Antibody contacts on an S1 RNA-binding domain

The antibody Fv studied here covers a face of an S1 RNA-binding domain-containing protein built largely from β-strands. Two phenylalanines give this surface an aromatic patch, while the strands and nearby loops and helices supply polar and charged groups.

Target sequence: MSIAKGQIVEGVVTGITNFGAFIELPGGITGLVHISEVADTYVKDVNDFLKDRDKVKVKVINIDDKGKIGLSIRQAKVKPKKPDISFEDKLSKFIKDSEEKLAFLKKNTEQKRRRNSRS

Starting design: VH: EVQLVESGGGLVQPGGSLRLSCAASGFTFSDDEMHWVRQAPGKGLEWVASINPYNGRTSYADSVKGRFTISADTSKNTAYLQMNSLRAEDTAVYYCARGTFDTSNKYFVDYITDYWGQGTLVTVSS VL: DIQMTQSPSSLSASVGDRVTITCRASQSIGYDLAWYQQKPGKAPKLLIYSADTLQSGVPSRFSGSRSGTDFTLTISSLQPEDFATYYCQQDTLSSTPITFGQGTKVEIK

Structure prediction before any mutation:
């Protein structure tokens, strides 16, 4: 499964920290939701909004040169202000671009099936 | 200054029990992971157990599952390793170590194990 | 389980030599690998994390690299204080068990 910037996917919370939450994505790739990206409101404690093993929708907001993935729950809920091109066209392009980038990233992060208790 | 101090090591007979402590200072204990790593005399490093104090999640090496229990008391800023049913092959220096996250970038974190205690010797011998 | 295989198990080199230590993961771990230095009677000291990122305070003669599941620690110009045993370790957030390589003892001629 490819993951690329702008893609919205469902993942599973696998770790909660004071700075955010780790989310396992399809394909076994893990990304981070920073505490500022958990909700539109101020979040003092991530535990007030998320629990381990929750299923959440997340948007891929950044990918670094080592394949680390930045995610947002808040931005996955953002409605378009104004549709200026069809949603289906945007989605089709997004999915294609995401599939290309995720295929590359998955090659670099093949550790997805391990049970992880570090976070 | 980050500091980790192990204690509780000693001589114990096979089948006995021992509780190790790792007193931490210089950081918020609930923010980081804590590990126990052991080193048998003249041998390499072997990971034993980990705890994430923020969510209480623990993990263990297969060689110690069912015998060892890692825990943390955030009010005392201390991690523990309860070792039961000890065997001669558990003889080692036991280090505690801090796993931390570089959070300067809000999109990504790097995980690092940056501070280790001095170790405490556990000898399991008849 | 991921097995980390280091080579060589030991080596001897002169001050000023370029030293290369390798570590192979039994399966893909991405960039989730750390290198440690351990001197006799001391705790391990972190040198490199995320395969190629130098820890603060570590001399720039140390570097790390990755090619697939093969990882390399390089000391560009060996110094007398570099006599030690070096370990690789997988350090991924998503992996258990955490595993170390067997170690590489570097002896100064």
């Amino acid at each position: 499964m490819s993951i690329a910037k702008g893609q919205i996917v469902e993942g599973v919370v696998t770790g909660i920290t004071n700075f955010g939450a780790f989310i396992e994505l399809p394909g076994g790739i893990t990304g981070l939701v920073h505490i500022s990206e958990v909700a539109d409101t101020y979040v003092k404690d991530v535990n007030d909004f998320l629990k381990d093993r929750d299923k959440v929708k997340v948007k891929v907001i950044n990918i670094d040169d080592k394949g680390k993935i930045g995610l947002s729950i808040r931005q996955a809920k953002v409605k378009p202000k104004k549709p200026d091109i069809s949603f289906e066209d945007k989605l089709s392009k997004f999915i294609k671009d995401s599939e290309e980038k995720l295929a590359f990233l998955k090659k670099n992060t093949e550790q997805k099936r391990r049970r992880n208790s570090r976070s | 200054e980050v500091q980790l101090v192990e204690s509780g090591g000693g001589l114990v007979q096979p089948g006995g029990s021992l509780r190790l402590s790792c007193a931490a200072s210089g950081f918020t204990f609930s923010d980081d992971e804590m590990h126990w790593v052991r080193q048998a005399p003249g041998k390499g490093l072997e990971w034993v157990a980990s705890i994430n104090p923020y969510n209480g999640r623990t993990s263990y090496a297969d060689s110690v599952k069912g015998r060892f229990t890692i825990s943390a008391d955030t009010s005392k800023n201390t991690a523990y390793l309860q070792m039961n049913s000890l065997r001669a092959e558990d003889t080692a220096v036991y280090y505690c170590a801090r796993g931390t996250f570089d959070t300067s970038n809000k999109y990504f974190v790097d995980y690092i194990t940056d501070y280790w205690g001095q170790g405490t010797l556990v000898t399991v011998s008849s | 389980d991921i097995q980390m295989t280091q080579s060589p198990s030991s080596l001897s080199a002169s001050v000023g030599d370029r030293v290369t230590i390798t570590c192979r993961a039994s399966q893909s771990i991405g960039y989730d690998l750390a290198w440690y230095q351990q001197k006799p009677g001391k705790a391990p000291k972190l040198l490199i994390y995320s395969a190629d990122t130098l820890q603060s305070g570590v001399p720039s003669r140390f570097s790390g690299s990755r090619s697939g599941t093969d990882f390399t620690l390089t000391i560009s110009s060996l110094q007398p204080e570099d006599f030690a045993t070096y370990y690789c370790q997988q350090d991924t957030l998503s992996s258990t068990p955490i595993t170390f390589g067997q170690g590489t003892k570097v002896e100064i001629k």

All structures and effects on binding are computed predictions, not measurements. Antibody residues are marked HC (heavy chain) or LC (light chain) and numbered sequentially along each chain.

At the start, CDR-H3 rests HC Phe101 and Val109 on target Phe19 and Phe22, and sets HC Phe108 against target Asn62 to Asp64 and Lys68 to Gly70. Salt bridges join HC Arg57 to target Asp52, HC Asp110 to target Lys68, and LC Asp52 to target Lys66.

The first variant, LC Y31D with LC T96L, ranks worse than the start. LC Tyr31 in CDR-L1 lies against target Lys66, whereas LC Thr96 in CDR-L3 has no lasting contact. Aspartate trades a broad ring for a charge, but the variant cannot be placed reliably, so its contacts are unknown.

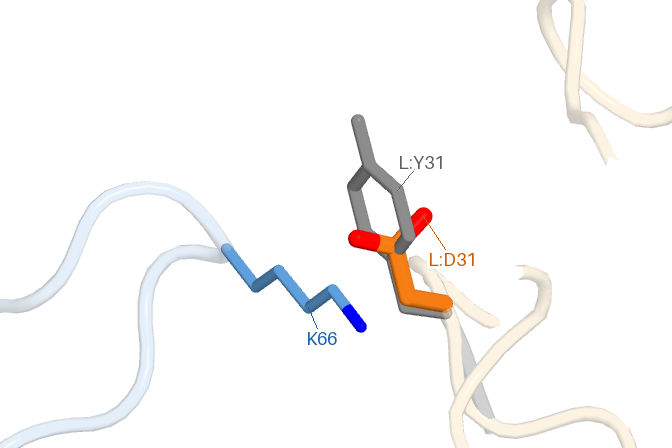
LC Y31D near target Lys66, overlaid on the earlier pose, with the old side chain gray, the new one orange and the target blue. In every panel, a dashed line is a polar contact in that particular model; a bond that most other predictions lack is treated as absent in the text.

Combining HC T100W, HC K106Y and LC S95H is predicted to stabilize the complex, giving the best design so far. In CDR-H3, HC Lys106 touches only target His34; tyrosine also covers Ser36 and Glu37 and hydrogen-bonds to the latter, as suits a ring tipped with a hydroxyl. HC Trp100 reaches target Arg115 and LC His95 in CDR-L3 grazes target Thr14, both from previously unengaged positions. The pose shifts, and HC Asp31 loses its packing against target Asn18. All three mutations carry forward and share the credit.

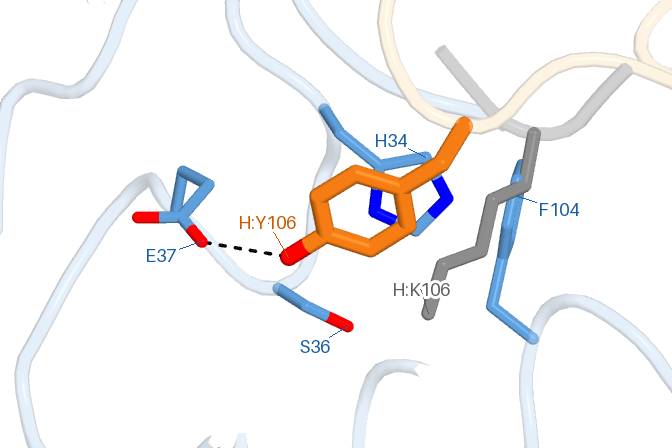
HC K106Y beside target His34, Ser36, Glu37 and Phe104.

With HC D32S, LC H95T and LC I98L, the ranking is essentially unchanged, and none is kept. HC Asp32 in CDR-H1 and LC His95 give up faint contacts with target Arg115 and Thr14, respectively, while LC position 98 in CDR-L3 stays unengaged. In the shifted pose, HC Val109 picks up target Leu32. These glancing contacts seem to matter little.

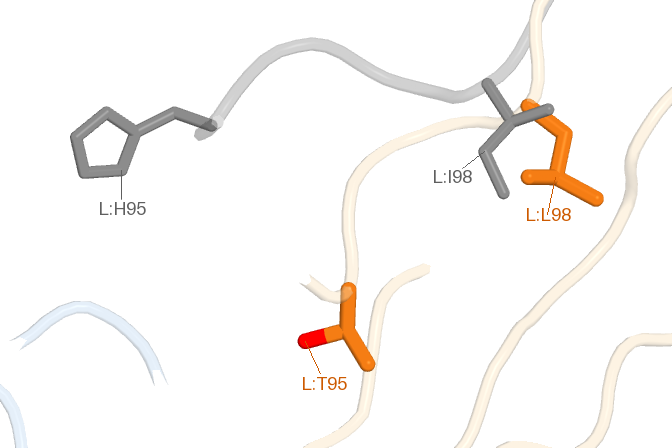
The sites of LC H95T and LC I98L.

The variant carrying HC T103N, HC Y106M and LC Y31W ranks far worse than the best design so far. HC Asn103 in CDR-H3 still meets target Phe19, and LC Trp31 still meets target Lys66. HC Met106, lacking ring and hydroxyl, keeps target His34 but loses Ser36 and Glu37. As the pose moves, HC Phe108 loses target Gly70 and HC Glu33 gains a salt bridge to target Arg118. The losses may contribute, but no mutation is isolated.

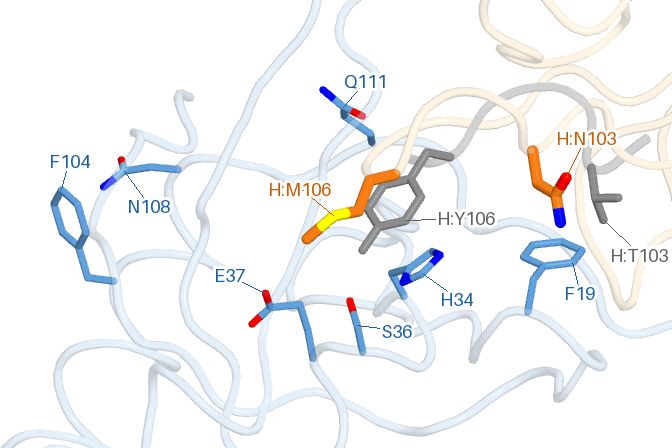
HC Y106M and HC T103N with target residues including Phe19, His34, Ser36 and Glu37.

Pairing HC Y106K with LC H95T is predicted to destabilize the complex. Lysine again reaches only target His34, the light touch on target Thr14 disappears, and the shifted pose takes HC Phe108 off target Gly70 while bringing LC Leu93 onto target Thr30. Since LC H95T was tolerated in another combination, losing the tyrosine is the likelier cause, though unproven.

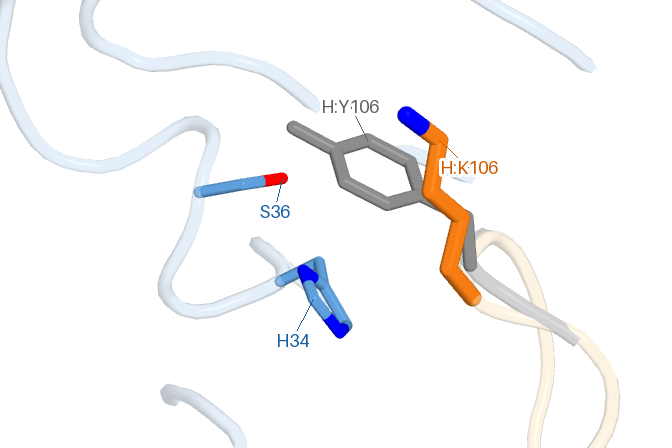
HC Y106K next to target His34 and Ser36.

For HC N105P, HC I112V and LC H95A, the prediction is strong destabilization. Beforehand, HC Asn105 only brushes target Phe104, LC His95 brushes target Thr14, and HC Ile112 has no persistent partner. No dependable pose emerges afterward, and the old contacts do not explain so large a drop. Proline restricts the backbone, so a distorted CDR-H3 is one possibility.

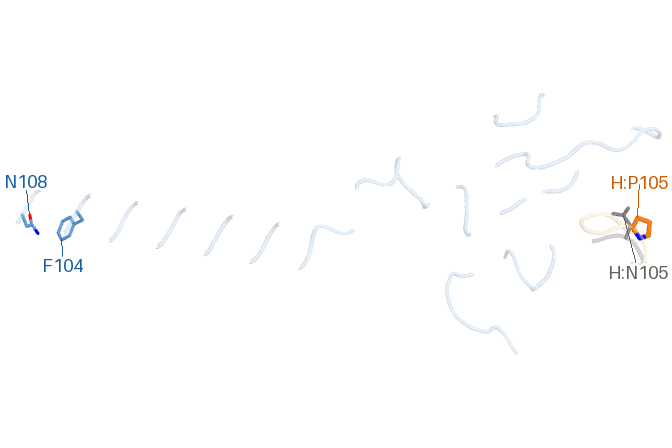
HC N105P near target Phe104 and Asn108.

Next, LC Y31D with LC Q55E ranks worse. LC Asp31 stays against target Lys66 and adds a salt bridge, LC position 55 in CDR-L2 remains out of contact, and HC Tyr106 gains target Lys101. The contacts alone do not account for the result. Perhaps a lysine already paired with LC Asp52 benefits less from another carboxylate than from a ring along its hydrocarbon stem.

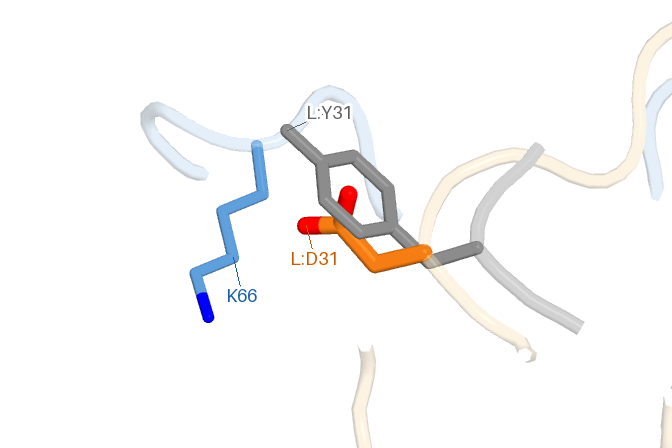
LC Y31D and target Lys66.

Together, HC F108V and HC I112D are predicted to destabilize the complex greatly. The resulting pose is uncertain. Valine is probably too short to span the target surface that HC Phe108 covers, including Ile63 and Ile69. HC Ile112 makes no steady contact, but a charge there could disturb CDR-H3, so either mutation may be responsible.

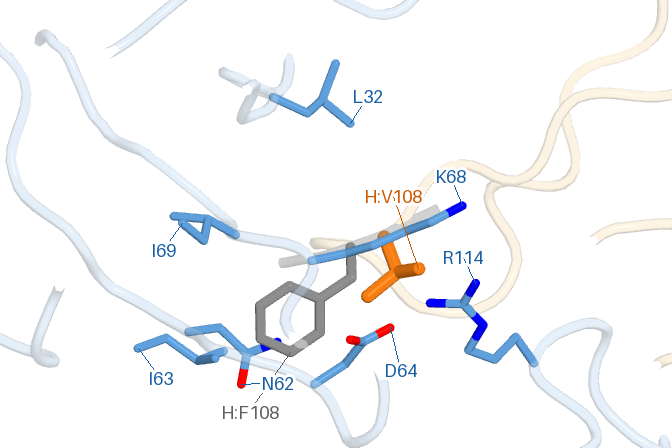
HC F108V among target residues including Asn62, Ile63, Asp64, Lys68 and Ile69.

A variant with HC V109E, LC Y31D and LC Y49E ranks far worse. It has no reliable pose. HC Val109 had lain on target Phe19 and Phe22, where burying a carboxylate should be costly. The LC ring against target Lys66 also goes, as does the noncontacting framework residue LC Tyr49, leaving the cause unresolved.

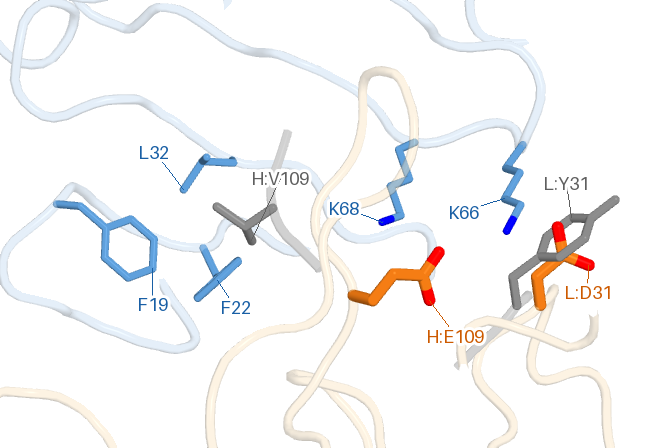
HC V109E and LC Y31D overlaid on the earlier pose, with target Phe19, Phe22, Leu32, Lys66 and Lys68.

Introducing HC F101W and HC F108W gives a worse ranking. HC Trp101 retains both target phenylalanines and adds Thr17. HC Trp108 keeps only target Lys68 among its former partners and moves to Phe22, Thr30, Gly31 and Leu32, while HC Val109 loses its backbone hydrogen bond to target Lys68. The relocation suggests that the larger ring fits the original site poorly.

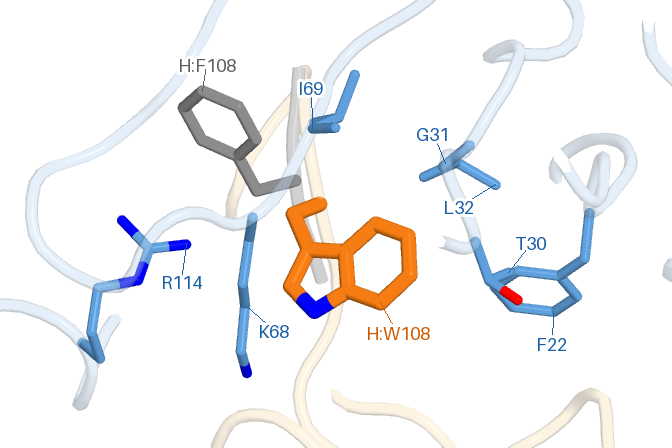
HC F108W with target residues including Phe22, Thr30, Gly31, Leu32 and Lys68.

The mutations HC Y106K, HC D110Q and LC H95Q are predicted to destabilize the complex. HC Lys106 loses target Ser36 and Glu37, neutral HC Gln110 only skims target Lys68, and LC Gln95 leaves target Thr14. In the altered pose, HC Phe108 loses target Gly70. LC Asp32 takes over the salt bridge to target Lys68, apparently without making up the difference.

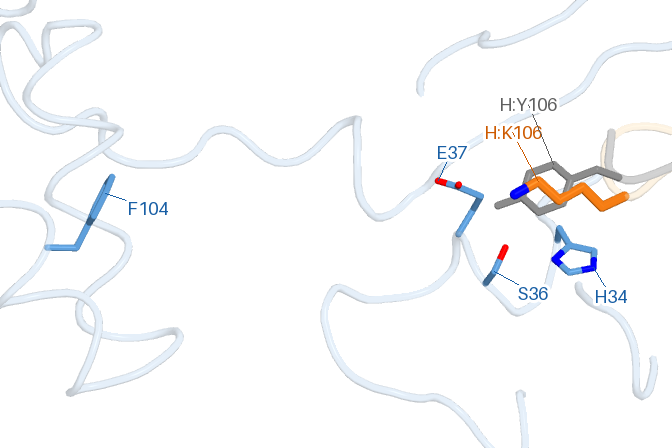
HC Y106K with target His34, Ser36, Glu37 and Phe104.

With HC F108K and HC D110E, the design ranks far worse. Its placement is too uncertain to assign contacts. Lysine puts a flexible, charged chain where a ring was extensively packed, and glutamate lengthens the side chain that paired with target Lys68. The first seems more disruptive chemically, but their effects are not separated.

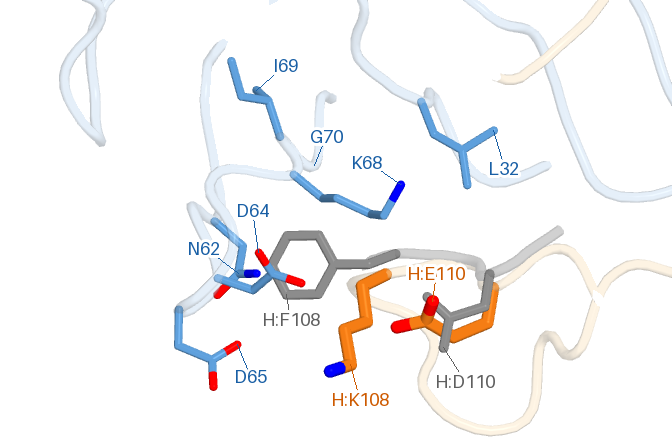
HC F108K and HC D110E near target residues including Asn62, Asp64, Lys68 and Ile69.

The combination of HC Y111Q, LC D32Y and LC I98L ranks better and becomes the best design so far. LC Tyr32 in CDR-L1 lightly touches target Thr30 and Lys68, where aspartate had no steady contact; the other two positions engage nothing before or after. As the pose shifts, HC Asn52 hydrogen-bonds to the backbone of target Ile16 and LC Ser94 meets target Thr14. Backbone hydrogen bonds from HC Val109 to target Lys68 and from LC Ser50 to target Lys66 are lost. The benefit may come from reseating the antibody.

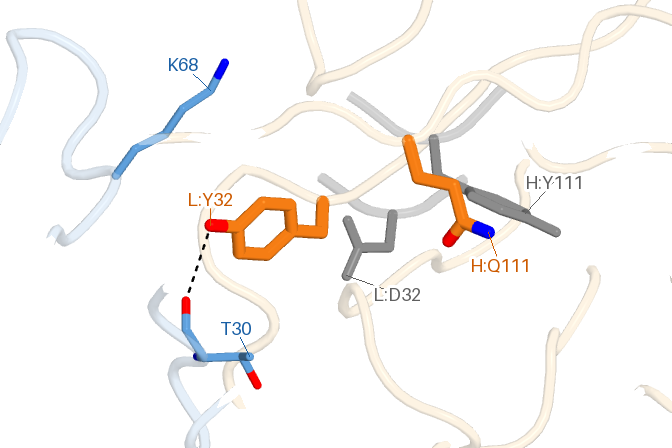
LC D32Y and HC Y111Q with target Thr30 and Lys68.

Adding HC I112A and HC T113I is predicted to stabilize the complex further, and both are kept. Neither CDR-H3 position contacts the target steadily, before or after. Yet the pose moves: LC Leu93 gains a backbone hydrogen bond to target Thr14 as LC Ser94 leaves it, and LC His95 hydrogen-bonds to target Asp52 and rests against Arg53. The effect is presumably indirect, perhaps through loop packing.

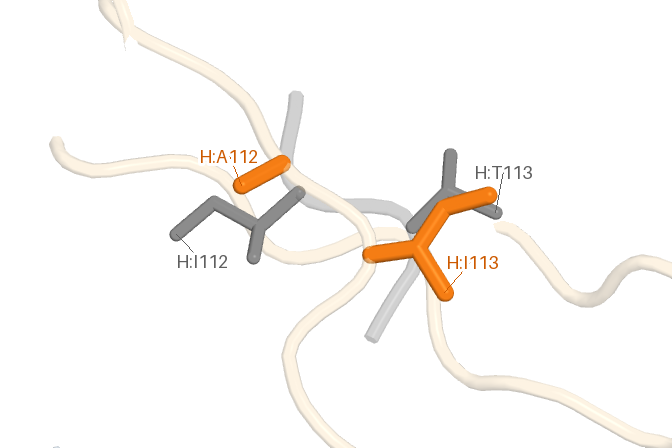
The sites of HC T113I and HC I112A.

This last variant is the best overall, ranking far better than the start with a confidently predicted interface. It carries HC T100W, K106Y, Y111Q, I112A and T113I, and LC D32Y, S95H and I98L.

Final design: VH: EVQLVESGGGLVQPGGSLRLSCAASGFTFSDDEMHWVRQAPGKGLEWVASINPYNGRTSYADSVKGRFTISADTSKNTAYLQMNSLRAEDTAVYYCARGWFDTSNYYFVDQAIDYWGQGTLVTVSS VL: DIQMTQSPSSLSASVGDRVTITCRASQSIGYYLAWYQQKPGKAPKLLIYSADTLQSGVPSRFSGSRSGTDFTLTISSLQPEDFATYYCQQDTLSHTPLTFGQGTKVEIK

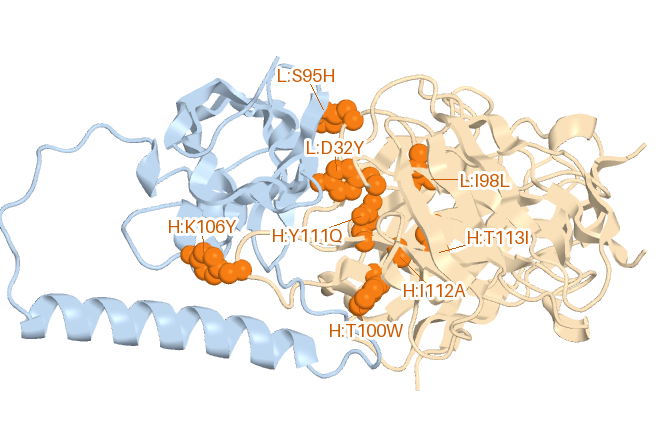
The final complex, with the target pale blue, the binder pale orange and side chains that differ from the start as orange spheres.

For this target, the predictions favor an aromatic and nonpolar CDR-H3: HC Phe101 and Val109 over target Phe19 and Phe22, HC Phe108 beside target Ile63 and Ile69, and HC Tyr106 reaching from target His34 to Glu37. Around these, the favored design keeps HC Asp110 and LC Asp52 opposite target Lys68 and Lys66, HC Arg57 opposite target Asp52, and LC Tyr31 along target Lys66. LC Tyr32 adds a hydrogen bond to the backbone of target Thr30, and LC His95 bonds to target Asp52 and Arg53. Noncontacting CDR-H3 positions also merit exploration, since changing them can shift the pose.

Because every variant combines mutations, the cautions are inferences. The predictions argue against resizing or charging HC Phe108, replacing HC Tyr106 or LC Tyr31, placing an acid on the aromatic patch, and introducing proline at HC position 105.